The target is a sulfurtransferase TusA family protein from an Armatimonadota bacterium.

Target sequence: MTEIKADASLDCKGLLCPKPMVEMFKKMRGLIPGQILEVLSDDELAKKNIPDWCTKTGNEYLGFTEENKLLRFFVKKRA

Starting antibody Fv, with heavy chain (HC) and light chain (LC) each numbered sequentially: VH: DVQLQESGPSLVKPSQTLSLTCSVTGDSITNGLWSWIRKFPGNRLEYMGYVSDKGVTAYNPSLKSRISITRDTSKNQYYLDLNSVTTEDTATYYCANEDFDYWGQGTLVTVSA VL: DIVLTQSPATLSVTPGNSVSLSCRASQSIYIALHWYQQKSHESPRLLIKFTSMLASGIPSRFSGSGSGTDFTLSINSVETEDFGMYFCQQVPDDYPTFGGGTKLEIK

Modelled complex:
Amino acid sequence: MTEIKADASLDCKGLLCPKPMVEMFKKMRGLIPGQILEVLSDDELAKKNIPDWCTKTGNEYLGFTEENKLLRFFVKKRA
Amino acid sequence: DVQLQESGPSLVKPSQTLSLTCSVTGDSITNGLWSWIRKFPGNRLEYMGYVSDKGVTAYNPSLKSRISITRDTSKNQYYLDLNSVTTEDTATYYCANEDFDYWGQGTLVTVSA
Amino acid sequence: DIVLTQSPATLSVTPGNSVSLSCRASQSIYIALHWYQQKSHESPRLLIKFTSMLASGIPSRFSGSGSGTDFTLSINSVETEDFGMYFCQQVPDDYPTFGGGTKLEIK
Repeated sequence: MTEIKADASLDCKGLLCPKPMVEMFKKMRGLIPGQILEVLSDDELAKKNIPDWCTKTGNEYLGFTEENKLLRFFVKKRA
Repeated sequence: DVQLQESGPSLVKPSQTLSLTCSVTGDSITNGLWSWIRKFPGNRLEYMGYVSDKGVTAYNPSLKSRISITRDTSKNQYYLDLNSVTTEDTATYYCANEDFDYWGQGTLVTVSA
Repeated sequence: DIVLTQSPATLSVTPGNSVSLSCRASQSIYIALHWYQQKSHESPRLLIKFTSMLASGIPSRFSGSGSGTDFTLSINSVETEDFGMYFCQQVPDDYPTFGGGTKLEIK
């Protein structure tokens, strides 16, 4: 399985909405268009909230992986 | 607590380069983004740009041909250079951290012949 | 570029009354909007981050609301120390921009 390589990582384990979204805004600001952010979460609601955030902000949602209840989301910074 | 302090000349002649220093204590400038903002007479704020922890810069498009933001991590300082200034660059210049919850006190720079 | 339009430009109020200040974005910024207060000869003071999150040390009479393109800063029971300039700032861009400001002054 090909693993997506992230350019930056954001640890949101233990955080509840809206704090992960706030941290995503802050982290994305320092990335260049096309760079990929990995977001770590242990909140099942992130499966909805992160794609929704991407839709509303115009950033590209690349999907997620899950291993031992750790969720890894991948988001590409818009142009 | 994080503290930022601007320093530099208060008077610059037209066509010269305006150069300012932001000295940071209580945090490392290798963490996060570090910004320059200015306030014109008449209370208009303009975001100028930032330098990041990886040395990446981003500049307001209206300034991109004239602005340079650099840093010296050994001194925990970052810098603003604004080239070819005119009287329209007269403003109070602020530095600020990534979260915008810490700002310097501001330094007024007057551009005058 | 995202343009922020603040209204009104000036708002006169008697202390003890409540006010609302408007900030409108030229395109959706979701919740990525900050509010600042700036008094004469002072640095901007962060009041509200991300639309509705009260910044540390800010009195609870300040609150924020909105999403997308329309945002409001509310001050319940204005106090004399609240007079000054108020700015909104959008933060999703690489170079966050500010609104033109609203001056809150005593009536």

All structures and binding outcomes here are computed, and none of the binders has been made or measured.

## Design 1: HC 33 and 53, LC 30 and 93

This design combines HC Leu33→Tyr (CDR-H1), HC Asp53→Tyr (CDR-H2), LC Tyr30→Asp (CDR-L1) and LC Asp93→Gly (CDR-L3). It ranks worse than the starting antibody, which remains the current lead. Neither can be placed reliably on the target, so contacts offer no explanation.

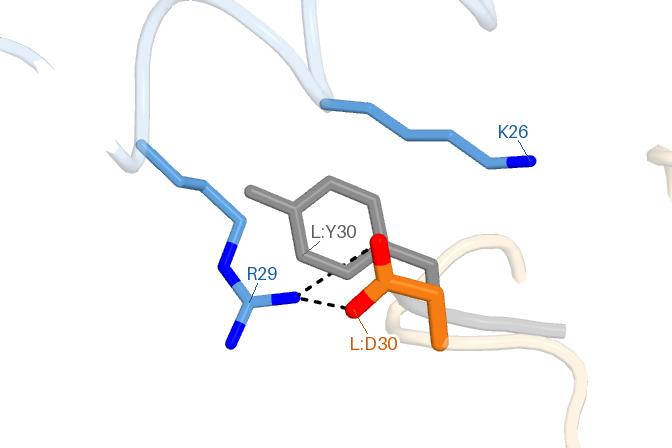
LC Tyr30→Asp is shown with target Lys26 and Arg29, with the old binder laid onto the new pose (old side chain gray, new one orange, target residues blue). Each close-up shows one of several predicted models, with close polar atoms joined by dashes; the text counts only contacts that most of the models share.

## Design 2: LC 30

LC Tyr30→Ser on its own is predicted to bind more weakly than the current lead. The edit replaces an aromatic ring in CDR-L1 with a small polar group. The binding mode is still uncertain, so the decline cannot be tied to a particular contact.

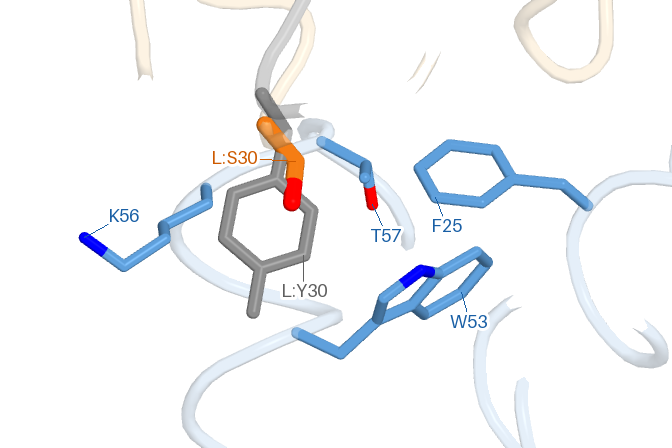
LC Tyr30→Ser is shown with target Phe25, Trp53, Lys56 and Thr57.

## Design 3: HC 100

HC Phe100→Asp, in CDR-H3, leaves the ranking about where it was. Exchanging a hydrophobic ring for a negative charge does not produce a well-defined complex, and the edit is not kept.

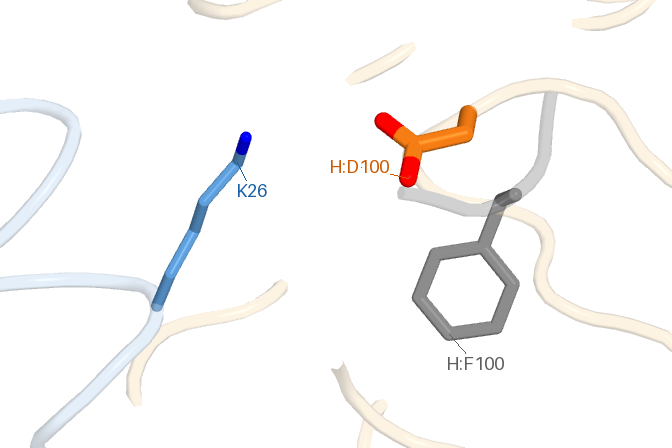
HC Phe100→Asp is shown with target Lys26, with the old binder laid onto the new pose.

## Design 4: HC 99 and 100, LC 27 and 30

With HC Asp99→Thr and Phe100→Tyr in CDR-H3, and LC Gln27→Arg and Tyr30→Lys in CDR-L1, predicted binding is weaker. The set makes the binder more positive, but without a dependable pose there is no telling whether charge is responsible. The starting antibody stays the current lead.

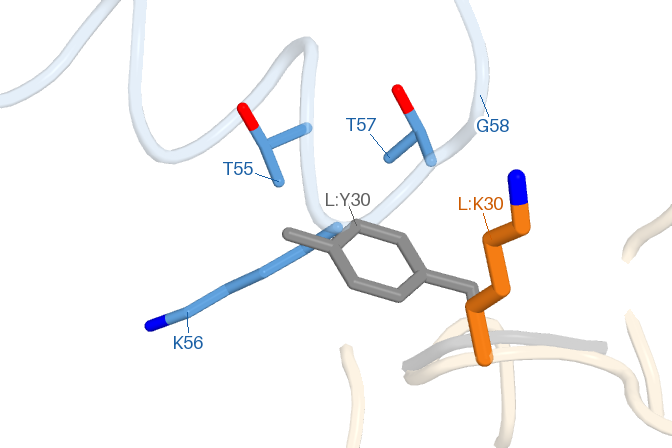
LC Tyr30→Lys is shown with target Thr55, Lys56, Thr57 and Gly58, with the old binder laid onto the new pose.

## Design 5: HC 33, 50 and 99, LC 29

The combination of HC Leu33→Phe, HC Tyr50→Thr, HC Asp99→Ser and LC Ile29→Thr is computed to be unfavorable. These edits span all the HC CDRs and CDR-L1. The antibody's placement remains unresolved, leaving the result unexplained, and none is retained.

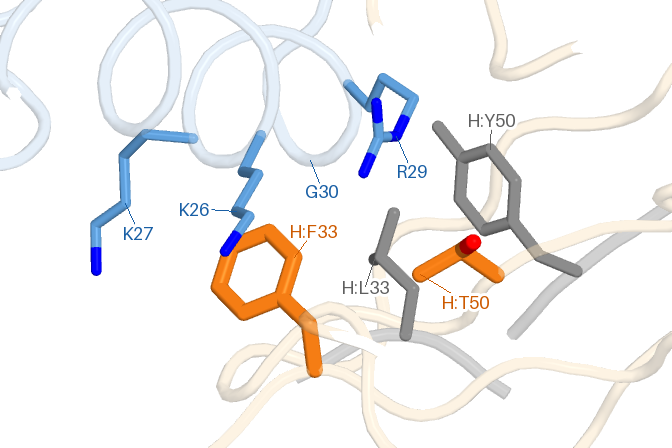
HC Leu33→Phe and Tyr50→Thr are shown with target Lys26, Lys27, Arg29 and Gly30.

## Design 6: LC 96

LC Pro96→Phe, in CDR-L3, ranks far better and becomes the current lead. The complex now has a well-defined structure, in which the new ring rests against Arg29 in a target helix. An aromatic face suits arginine because it can cover both the aliphatic stem and the flat, charged guanidinium group. That contact plausibly anchors the antibody, although removing proline may also let the loop adjust.

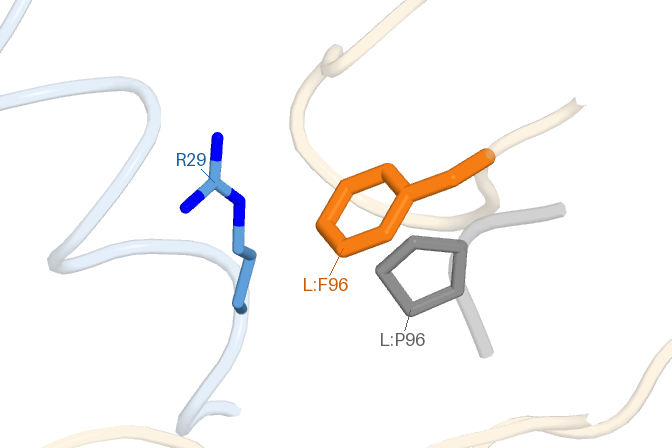
LC Pro96→Phe is shown with target Arg29.

## Design 7: LC 50

LC Phe50→Trp, in CDR-L2, is predicted to bind more tightly and is carried forward. Phenylalanine lies against target Val22 and Phe25. Tryptophan keeps those contacts and extends to Lys26, while LC Ile31 comes into contact with target Pro18. The larger indole probably helps by covering more of the helix face, including the nonpolar part of the lysine side chain.

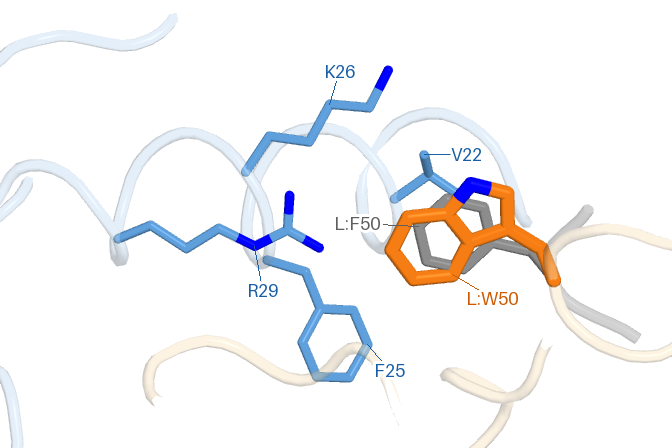
LC Phe50→Trp is shown with target Val22, Phe25, Lys26 and Arg29.

## Design 8: LC 30

For LC Tyr30→Trp, predicted binding is much weaker, and tyrosine stays. In the current lead, the tyrosine sits against target Met21, Phe25, Trp53 and Lys56. Tryptophan touches the same residues and adds Pro18, but the backbone of LC Asp93 loses its hydrogen bond to target Lys77. The bulkier ring may shift the neighboring loops, though the contacts hardly account for so large a drop.

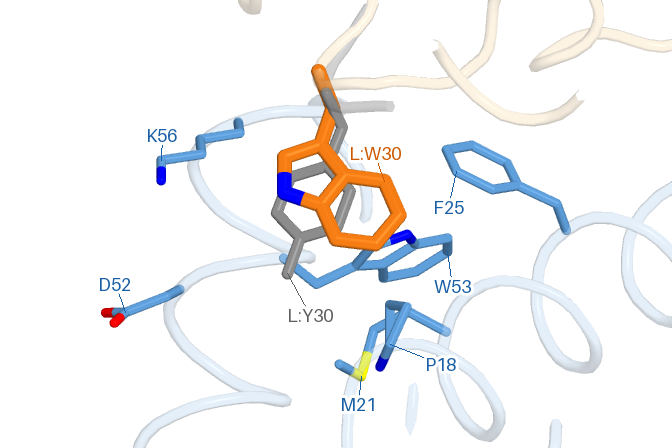
LC Tyr30→Trp is shown with target Pro18, Met21, Phe25, Asp52, Trp53 and Lys56.

## Design 9: LC 92

LC Pro92→Phe ranks about level with the current lead and is not adopted here. Proline contacts target Phe25 and makes a backbone hydrogen bond to Arg29. Phenylalanine keeps Phe25 and reaches Thr57, but gives up the hydrogen bond.

The surroundings also rearrange. HC Tyr50 gains a hydrogen bond to the backbone of target Arg29, and LC Asp94 forms a salt bridge with target Lys77. HC Glu98 trades its salt bridge with target Arg29 for contact with Lys26, and LC Asp93 leaves target Phe25 and Met28. The gains and losses appear to cancel.

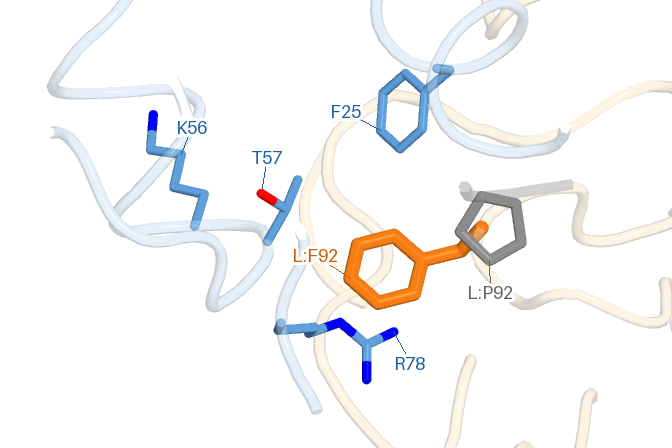
LC Pro92→Phe is shown with target Phe25, Lys56, Thr57 and Arg78.

## Design 10: LC 30

Predicted binding is essentially unchanged by LC Tyr30→Asp. Aspartate loses the ring's contacts with target Met21 and Trp53, stays against Phe25 and Lys56, and forms a salt bridge with that lysine. The charge pair seems to compensate for the smaller hydrophobic surface. The current lead keeps tyrosine.

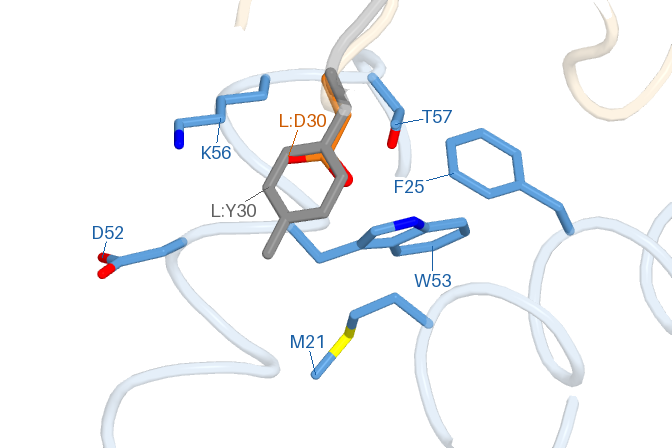
LC Tyr30→Asp is shown with target Met21, Phe25, Asp52, Trp53, Lys56 and Thr57.

## Design 11: HC 56

HC Val56→Ile, in CDR-H2, is computed to be roughly neutral and is set aside. Valine has no consistent contact with the target, and the longer isoleucine only grazes Gly30. At this edge of the interface, an extra methyl group probably buries too little surface to matter.

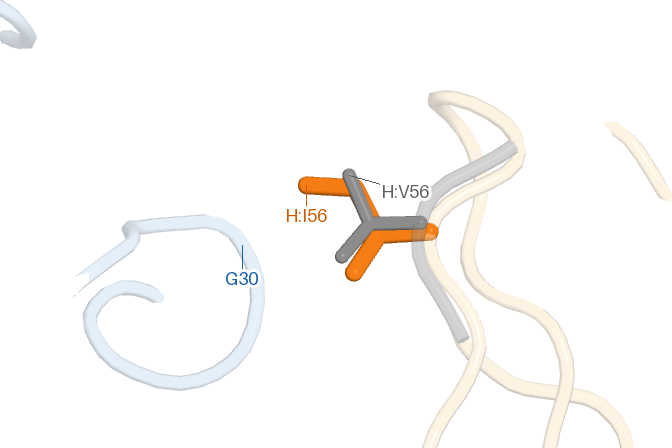
HC Val56→Ile is shown with target Gly30.

## Design 12: HC 98 and 99, LC 29 and 92

Together, HC Glu98→Gly, HC Asp99→Ser, LC Ile29→Tyr and LC Pro92→Arg rank far worse than the current lead. The variant no longer has a reliable binding mode. The CDR-H3 edits remove the salt bridges from Glu98 to target Arg29 and from Asp99 to target Lys26. The LC edits put larger side chains beside target Phe25, with arginine adding positive charge near an already basic surface. Electrostatics and crowding could both contribute, but their effects cannot be separated.

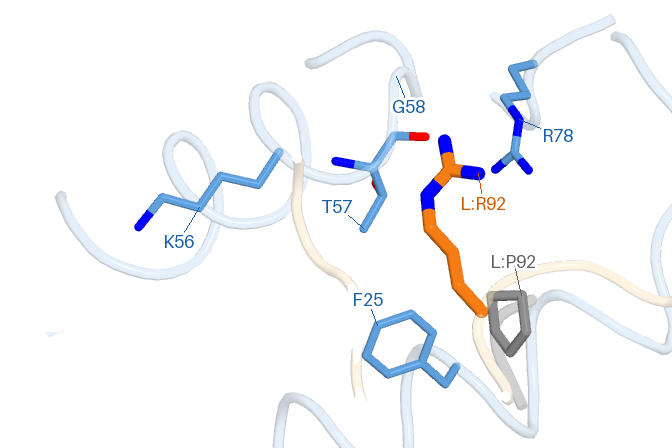
LC Pro92→Arg is shown with target Phe25, Lys56, Thr57, Gly58 and Arg78, with the variant laid onto the earlier design's pose.

## Design 13: HC 98

HC Glu98→Asp makes little difference to predicted binding, so the current lead stands. Glutamate forms a salt bridge with target Arg29, whereas the shorter aspartate only brushes Lys26 and Arg29. That particular bridge therefore looks dispensable, at least while a negative charge remains nearby.

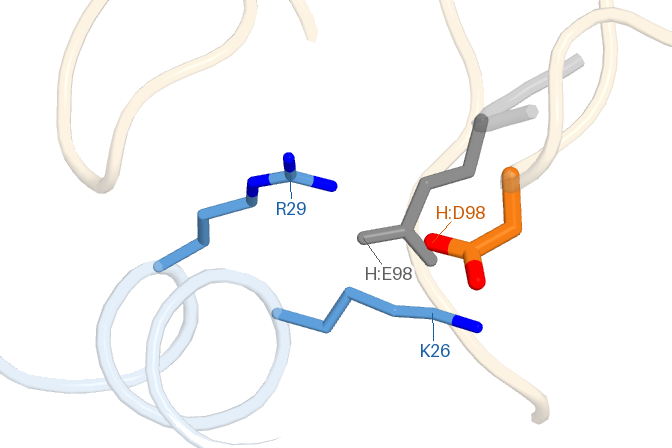
HC Glu98→Asp is shown with target Lys26 and Arg29.

## Design 14: HC 98 and 99, LC 29 and 32

A design carrying HC Glu98→Asn, HC Asp99→Asn, LC Ile29→Met and LC Ala32→Tyr is predicted to bind far more weakly and is dropped. Its position on the target becomes uncertain. The neutral amides cannot form the CDR-H3 salt bridges to target Arg29 and Lys26. In CDR-L1, Ile29 only skims target Phe25, but Ala32 lies directly against it, where a tyrosine may not fit. As in design 12, charge loss coincides with added bulk, so no single edit can be blamed.

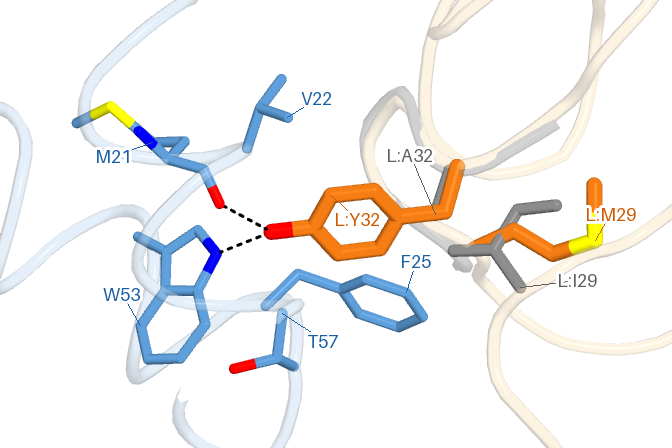
LC Ala32→Tyr and Ile29→Met are shown with target Met21, Val22, Phe25, Trp53 and Thr57.

## Design 15: LC 96

LC Phe96→Ser is computed to be strongly unfavorable, and phenylalanine is retained. The ring's contact with target Arg29 disappears, and serine finds no stable partner on the target. LC Asp93 also loses its contact with target Phe25 and its hydrogen bonds to Asn59 and Lys77. Since both proline and serine fare much worse here, the benefit in design 6 likely comes from the large side chain rather than simply from removing proline.

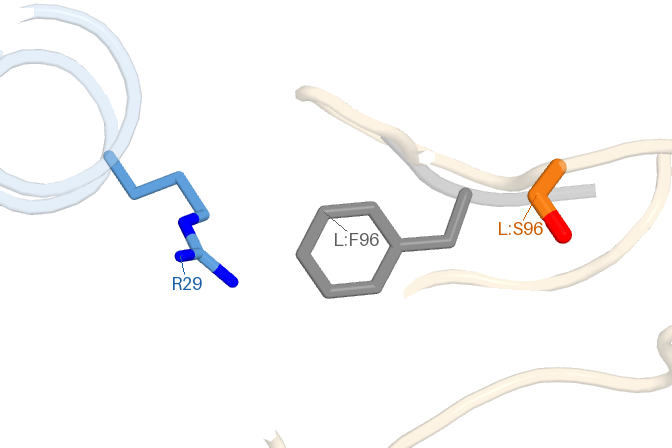
LC Phe96→Ser is shown with target Arg29.

## Design 16: LC 50

With LC Trp50→Leu, the antibody ranks far below the current lead. Tryptophan spans target Val22, Phe25 and Lys26, whereas the leucine variant cannot be positioned with confidence. Hydrophobicity alone seems insufficient at this site, as a short branched side chain lacks the broad, flat surface of a ring. Tryptophan stays.

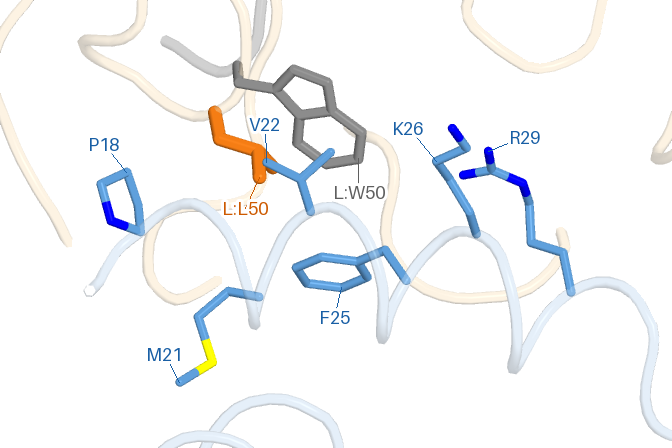
LC Trp50→Leu is shown with target Pro18, Met21, Val22, Phe25, Lys26 and Arg29.

## Design 17: HC 33 and 98, LC 92 and 93

When HC Leu33→Ile and Glu98→Asp are combined with LC Pro92→Phe and Asp93→Glu, predicted binding is much stronger, and the set enters the current lead. HC Ile33 sits against target Arg29, which leucine only grazes. HC Tyr50 also closes on Arg29 and hydrogen-bonds to its backbone, while HC Val56 reaches target Ile32. LC Phe92 adds contact with target Thr57 while staying against Phe25.

Several polar contacts are given up. HC Asp98 lacks the salt bridge to target Arg29, and LC residues 91 and 92 lose their backbone hydrogen bonds to it. LC Asp93 engages target Phe25, Met28, Asn59, Lys77 and Arg78, but its glutamate replacement makes only marginal contact with Arg78. LC Asp94 also loses its salt bridge to that arginine.

Closer packing around target Arg29 may outweigh these losses. The edits at HC 98 and LC 92 are each about neutral alone, so the gain could come from the other edits or from the combination.

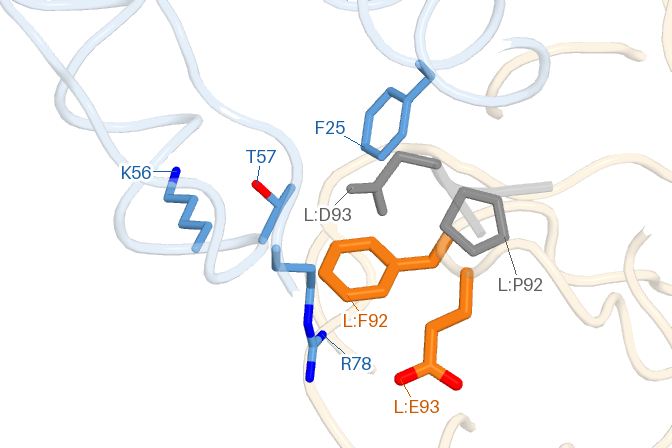
LC Asp93→Glu and Pro92→Phe are shown with target Phe25, Lys56, Thr57 and Arg78, with the old binder laid onto the new pose.

## Design 18: LC 50

LC Trp50→Phe ranks worse than the current lead and is not kept. The smaller ring holds target Val22 and Phe25 but no longer reaches Lys26. LC Tyr30 loses target Met21, and LC Ile31 loses target Pro18. HC Asp98 gains a salt bridge to target Arg29, which apparently does not compensate. The preference for tryptophan seen in design 7 thus persists in the altered interface.

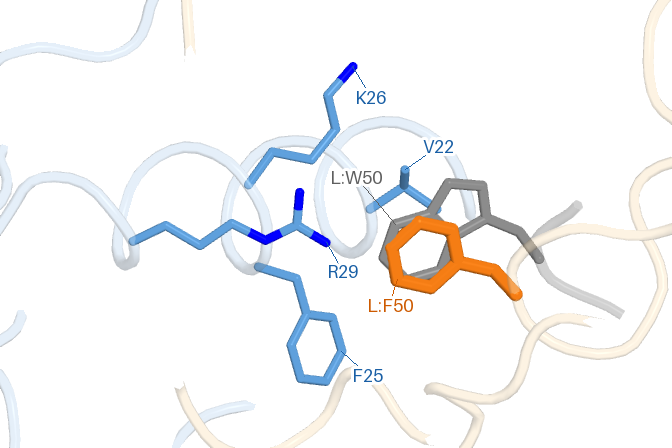
LC Trp50→Phe is shown with target Val22, Phe25, Lys26 and Arg29.

## The final design

Design 17 is the best overall, ranking far better than the start with a confidently modelled interface. It carries HC Leu33→Ile and Glu98→Asp, and LC Phe50→Trp, Pro92→Phe, Asp93→Glu and Pro96→Phe.

Final sequence: VH: DVQLQESGPSLVKPSQTLSLTCSVTGDSITNGIWSWIRKFPGNRLEYMGYVSDKGVTAYNPSLKSRISITRDTSKNQYYLDLNSVTTEDTATYYCANDDFDYWGQGTLVTVSA VL: DIVLTQSPATLSVTPGNSVSLSCRASQSIYIALHWYQQKSHESPRLLIKWTSMLASGIPSRFSGSGSGTDFTLSINSVETEDFGMYFCQQVFEDYFTFGGGTKLEIK

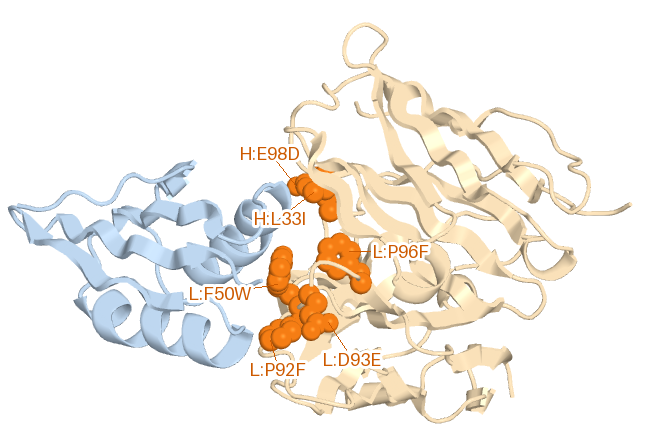
The whole final complex is shown with the target in pale blue, the binder in pale orange and the side chains that differ from the start as orange spheres.

## What the target wants from a binder

The predictions favor aromatic coverage of the target helix bearing Val22, Phe25, Lys26 and Arg29. The clearest preferences are phenylalanine at LC 96, against Arg29, and tryptophan at LC 50, across Val22, Phe25 and Lys26. HC Ile33 and Tyr50 help enclose target Arg29, while LC Tyr30, Ala32 and Phe92 surround target Phe25, although their individual contributions are less certain. At LC 30, either a tyrosine ring or an aspartate paired with target Lys56 is tolerated.

Acidic side chains complement the basic residues around this patch, with HC Asp99 pairing with target Lys26 and LC Asp94 with target Lys77. Some salt bridges are expendable, but both designs that neutralize HC 98 and 99 together rank far worse, albeit alongside other edits.

The predictions argue against serine or proline at LC 96, leucine or even phenylalanine at LC 50, and tryptophan at LC 30. More tentatively, they disfavor added positive charge and a bulky residue at LC 32. A larger ring is favored only at particular sites, and additional contacts alone do not ensure tighter predicted binding.